A nanobody against a DUF3617 family protein

A phenylalanine in a loop near the end of the target chain lies against both the second binding loop (CDR2) and the framework of a 112-residue nanobody. The target is a DUF3617 family protein from Pseudomonadota, and the site around this ring mixes nonpolar side chains with acidic loops. Nothing here has been assayed: all structures and effects on binding are computed.

Target sequence: MLVLLSGGGSEAAGQPSAGAAPDAIQPGRWKVESTLEDGQRQTAYMCVLPEQAASGSFLRGEIAEGCTIERDEVAGGRIDLALRCASEGGGAMTSRMTGSYTATSYRTENAVDLGAGAPMKANVAGTYASATCQDDDFRLTAD

Starting nanobody: EVQLVESGGGLVQAGGSLRLSCVASGIPIGFDIAAWYRQPPGNERDWVATIIFVATFYADSVKGRFTVSRDNAKNTLYLQMNSLEPEDTATYYCWDVGRNIWGQGTLVTVSS

Predicted complex (target, then binder):
Amino acid sequence: MLVLLSGGGSEAAGQPSAGAAPDAIQPGRWKVESTLEDGQRQTAYMCVLPEQAASGSFLRGEIAEGCTIERDEVAGGRIDLALRCASEGGGAMTSRMTGSYTATSYRTENAVDLGAGAPMKANVAGTYASATCQDDDFRLTAD
Amino acid sequence: EVQLVESGGGLVQAGGSLRLSCVASGIPIGFDIAAWYRQPPGNERDWVATIIFVATFYADSVKGRFTVSRDNAKNTLYLQMNSLEPEDTATYYCWDVGRNIWGQGTLVTVSS
């Protein structure tokens, strides 16, 4: 009979750290603060569903036929996402998001290139606010 | 199948305001990553504004005058345009980047 308790009784490990199992953020209401290159600050609230937290999709959104995912690493407290989107209608976007997360916080550096001029940059900080979302919180498309 | 329909364009005097709407039909979409572009007469489409989740970005020529927003419950993307100038005259298009869907456009004419 194999049990997962074999190491638990003999270890003198210190208390778990904030990063001890950072594979998922806590679902619920999150405060998201963005700081743009020009110093403009934007604050919004986002609702993260349990499945979005578990899969890491709270950072990806719905990506379909116009986009290619070039990097997709959201695990182990690490964020490295890159995508490229192009349209025959003249729209173009590339984005890169790098950073880290814990169960109750995340920070990312973001660069977005819309095909004209220098990439736009923003630093984003997310912090867990509560277990209950509000009706007007931003919600990612479910699918 | 999802279609995007822009509305709210028209003729307006310089200094005026208009609010454009982009409504998605069919499957509800949240406009997770979406943009407004415009095409002035005889020119290529130019980027105007982008909303990525909760962050917004604007072309220098419209910053401070235009605001992009969304209403998830109404399946609608908005562009509020204030202090309009004749150079803002164009056909305005919404683009849902994630689904790669464009609307058909709504014409804005700003008279001097």

Residues are numbered sequentially along each chain, not by an antibody scheme. Every mutation is in the binder, and each mutant is made from the incumbent, the best design so far.

The first mutation is G98→I in CDR3, where the glycine makes a backbone hydrogen bond with target A64. When it is introduced, predicted binding improves, and the mutant becomes the incumbent. The isoleucine rests against target A64, and the binder shifts: its T50 reaches target M120 and its I29 bonds to target T141, while contacts such as binder W47 with target L114 lapse. Added nonpolar surface may help, though the gain could also come from the repositioning.

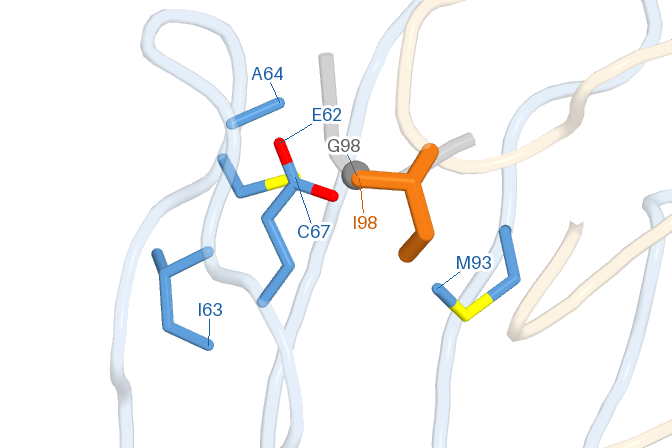
G98→I near target E62, A64 and C67, with the old side chain gray, the new one orange and target residues blue. The close-ups each come from a single predicted structure, whose polar contacts are dashed; the text goes by what most predictions agree on, which may be fewer bonds.

F57→L replaces a CDR2 ring that lies on target L36, M120 and K121. Carrying it, the binder is predicted to interact far more weakly than the incumbent. No reliable placement on the target emerges. Leucine is also hydrophobic, so this patch probably needs the breadth and flat face of the ring.

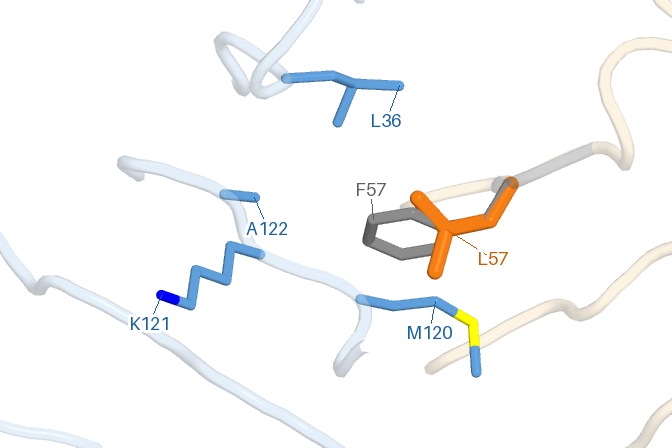
F57→L overlaid on the incumbent's pose, with target L36, M120, K121 and A122.

W95→N changes a CDR3 tryptophan that touches target L114 in the incumbent. The predicted effect on binding is unfavorable. The asparagine finds no lasting partner, although binder N100 picks up target E88. A short amide seems unable to cover the leucine as the large indole does.

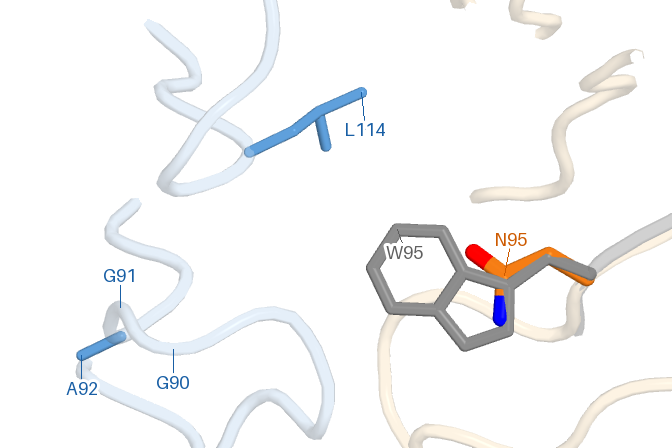
W95→N beside target G91, A92 and L114.

I52→R + A55→F + V97→H spans two loops. In CDR2, I52 contacts target V112 and A55 grazes target S34 and Q42; in CDR3, V97 contacts target M93 and L114. For binding, the combination is predicted to be very harmful. The complex has no dependable geometry. Larger, polar side chains facing a nonpolar surface are a plausible cause, as is crowding by the new ring, but their shares cannot be separated.

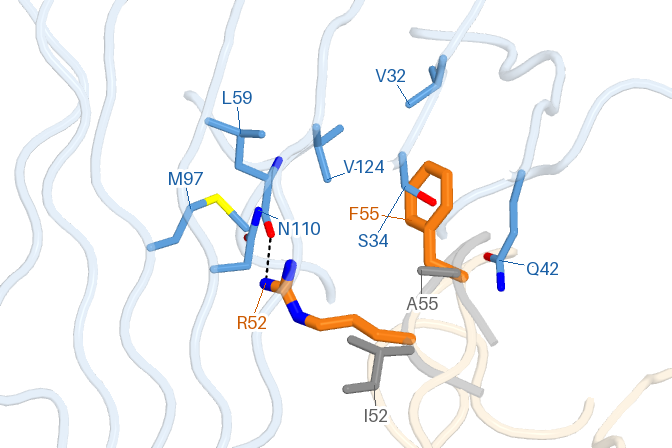
A55→F and I52→R among target V32, S34, Q42, L59 and N110.

T50→Q lengthens a CDR2 side chain that sits against target L114 and M120. Against the target, it makes for a far worse binder in the prediction. The mutant cannot be docked with confidence. Threonine is compact and offers a methyl group, whereas glutamine may push a polar amide into a tight, greasy space.

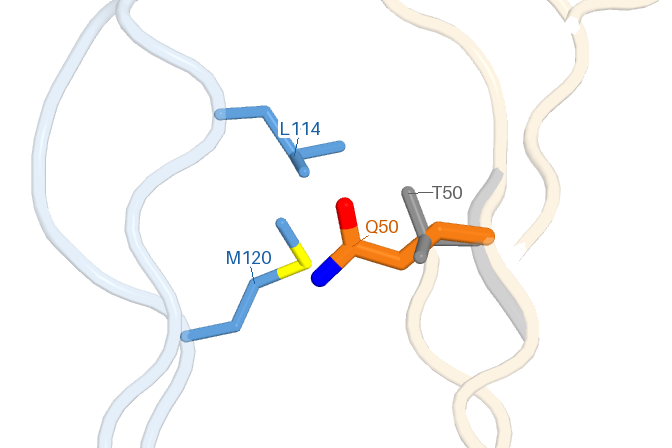
T50→Q overlaid on the incumbent's pose, with target L114 and M120.

T50→Y puts an aromatic ring at the same contact with target L114 and M120. When it enters the incumbent, predicted binding declines steeply. Again the binding mode is unresolved. Since both an amide and a ring fare badly, limited room is a likelier explanation than polarity alone.

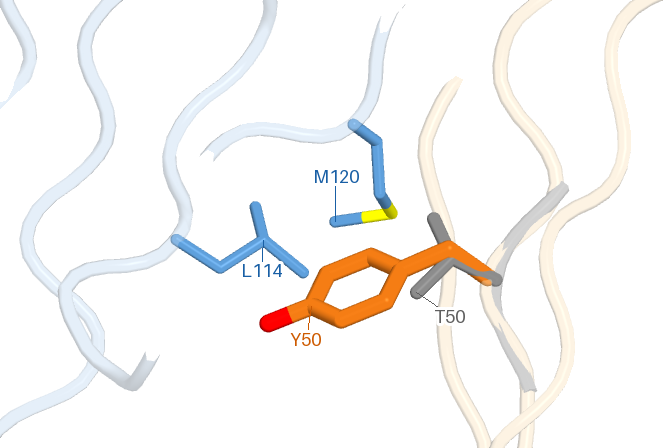
T50→Y superimposed on the incumbent's pose beside target L114 and M120.

I52→P + V97→A + R99→N alters the residues that touch target V112, cover target M93 and L114, and form a salt bridge with target E62, respectively. With these mutations, the modelled interaction is far weaker than the incumbent's. No trustworthy arrangement appears. Proline may distort CDR2, alanine offers less nonpolar surface, and asparagine lacks the charge; any of these could contribute.

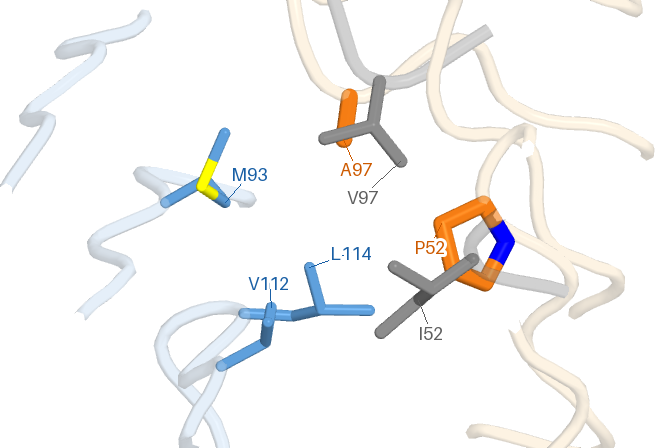
I52→P and V97→A overlaid on the incumbent's pose, with target M93, V112 and L114.

I33→E places an acid in CDR1, where the isoleucine only brushes target M93. The computed effect is strongly unfavorable for binding. The nanobody moves, leaving the glutamate in faint contact with target V3 and L4. Binder D32 loses its hold on target L140 and the T141 backbone, and binder T56 loses its backbone bond to target Q42. A charge is probably costly in this nonpolar neighborhood, even where the original contact is light.

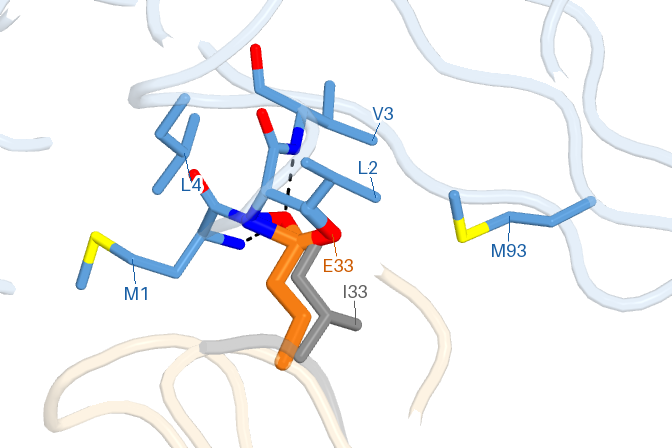
I33→E with target V3, L4 and M93.

D32→T removes a CDR1 aspartate that lies on target L140 and hydrogen-bonds to target T141, but also sits near the like charge of target E62. For binding, the mutation is predicted to be harmful. The threonine keeps no stable contact, and in the shifted complex binder F31 meets target L140 while binder F53 leaves it. The lost hydrogen bonds seem to outweigh any relief from repulsion.

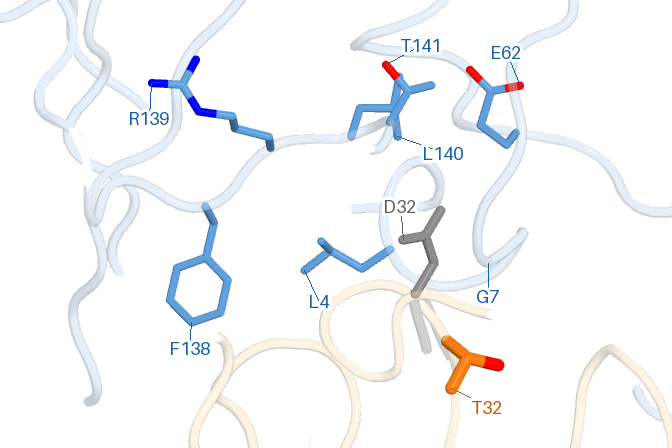
D32→T near target E62, L140 and T141.

D32→Y exchanges the same aspartate, with its links to target L140 and T141, for a ring. This makes for a worse predicted binder. The tyrosine settles on target F138 and L140, but the binder shifts, and the bonds from this position to target T141 disappear. As with threonine, the likely cost is polar anchoring, which extra packing does not repay.

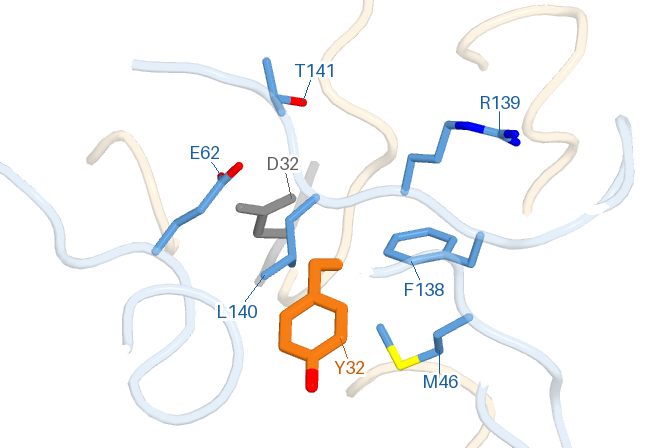
D32→Y near target F138, L140 and T141.

I52→D + I98→T + R99→L changes the binder's contacts with target V112, A64 and E62, respectively. When these mutations are introduced, predicted binding falls sharply. The mutant has no well-defined position on the target. An acid facing a valine and a leucine facing a glutamate both look mismatched, though neither is tested alone.

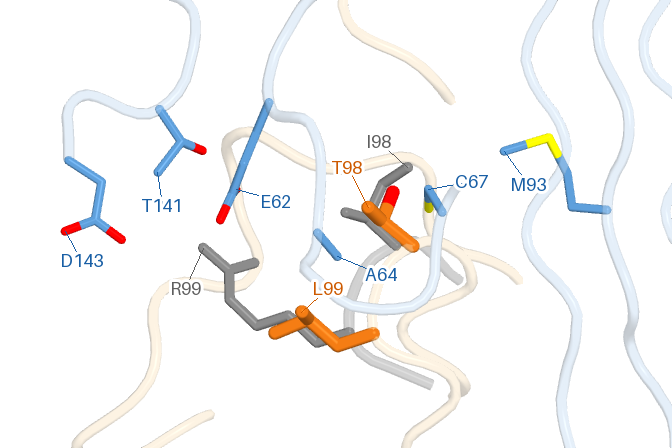
I98→T and R99→L overlaid on the incumbent's pose, with target E62, A64 and C67.

In I29→L + D32→T + T50→G, the original CDR1 residues both bond to target T141, and the original threonine touches target L114 and M120. Carrying the set, the binder is expected to interact far more weakly than the incumbent. It shifts, neither new CDR1 residue holds a contact, and the glycine scarcely reaches target L114. D32→T is already unfavorable alone, and stripping the side chain from binder position 50 may add to the damage.

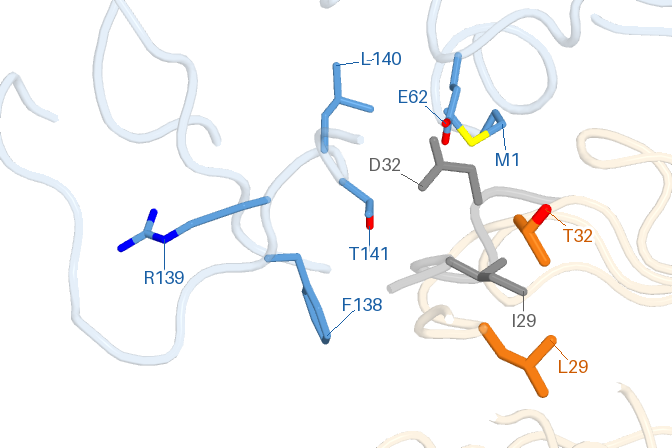
D32→T and I29→L near target E62, R139, L140 and T141.

F53→M replaces a CDR2 ring that contacts target G61, F138 and L140. The predicted effect is favorable, and the mutation joins G98→I in the incumbent. Methionine keeps target F138 and L140 and reaches L59 in place of G61. Binder D32 gains a bond to the backbone of target E62, while binder I29 loses its bond to target T141. A flexible, unbranched chain may fit this recess better than a rigid ring.

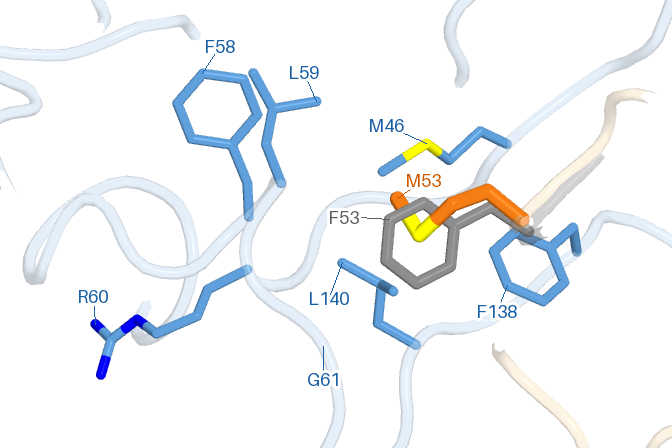
F53→M among target L59, G61, F138 and L140.

M53→Q + A55→T + N100→D alters that methionine, which lies on target L59, F138 and L140, along with an alanine skimming target S34 and Q42 and a CDR3 asparagine on target S87. For binding, the set is predicted to be beneficial, and all three mutations are carried forward. The glutamine trades nonpolar contacts for a hydrogen bond to the backbone of target F58. The threonine both touches and bonds to target S34. The aspartate keeps target S87 and bonds to the backbone of target E88, despite that residue's like charge. The new hydrogen bonds plausibly explain the gain, but no single mutation can take the credit.

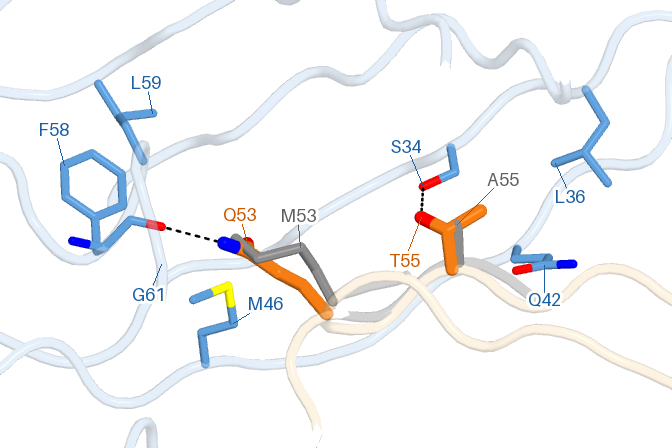
M53→Q and A55→T with target S34, Q42, F58 and L59.

G30→N + T56→K + I98→S involves every binding loop. The glycine's backbone bonds to target E62 and T141, the threonine bonds to target Q42 through backbone and side chain, and the isoleucine contacts target A64. The set makes for an essentially unchanged binder in the prediction, so the incumbent stays. The asparagine bonds to the backbone of target R139 and L140, the lysine retains only the backbone bond to target Q42, and the serine makes just glancing contacts. Gains in CDR1 may offset losses elsewhere.

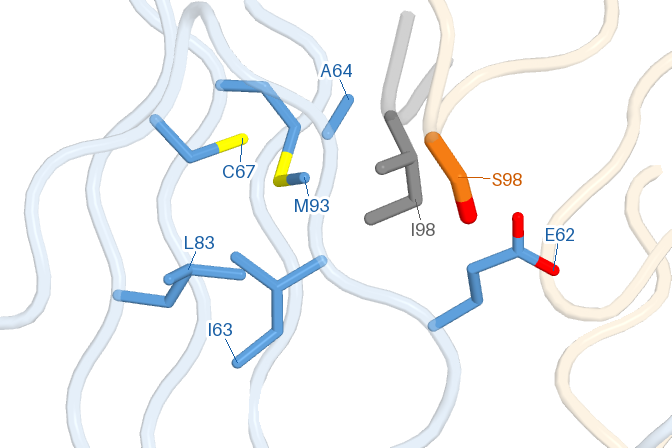
I98→S near target E62, A64 and C67.

T56→I removes the CDR2 hydroxyl that bonds to target Q42. When it is introduced, predicted binding holds about steady, and the incumbent is retained. The backbone bond to target Q42 survives, as it does with lysine, suggesting that the main chain matters more here than the side chain.

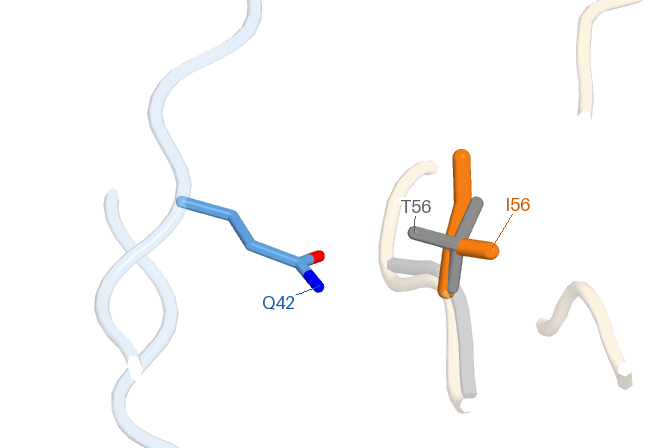
T56→I beside target Q42.

The best design overall carries F53→Q + A55→T + G98→I + N100→D. It is predicted to bind far better than the starting nanobody, and its interface is modelled with confidence.

Final sequence: EVQLVESGGGLVQAGGSLRLSCVASGIPIGFDIAAWYRQPPGNERDWVATIIQVTTFYADSVKGRFTVSRDNAKNTLYLQMNSLEPEDTATYYCWDVIRDIWGQGTLVTVSS

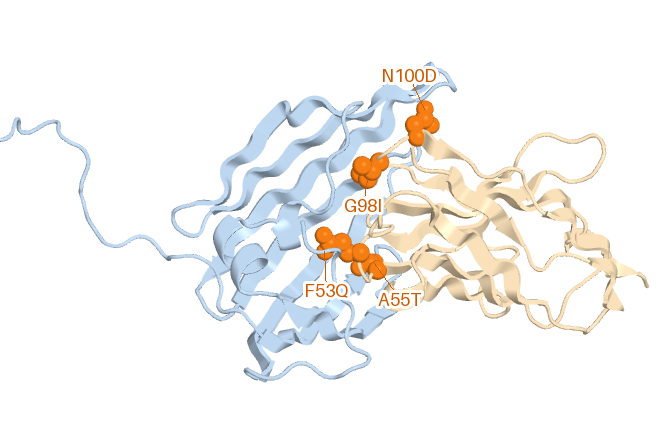
The final complex, with the target pale blue, the binder pale orange and side chains that differ from the start as orange spheres.

The predictions favor a binder that closely covers the target's nonpolar patch of L36, M93, V112, L114 and M120. On the binder, that means aromatic rings at 57 and 95, a compact threonine at 50 and an uncharged isoleucine at 33. Branched aliphatic residues at 52 and 97 also appear suitable, though that evidence comes only from combined mutations.

Around this core, the predictions favor aspartate at binder position 32, which ends up bonded to the backbone of target E62, isoleucine over glycine at 98, and a flexible chain at 53, best as glutamine together with T55 and D100. Binder R99 keeps a salt bridge to target E62, while binder position 56 tolerates different side chains. The changes to avoid are shrinking the core rings at 57 and 95, enlarging position 50, replacing D32 with threonine or tyrosine, and bringing charge against the nonpolar patch.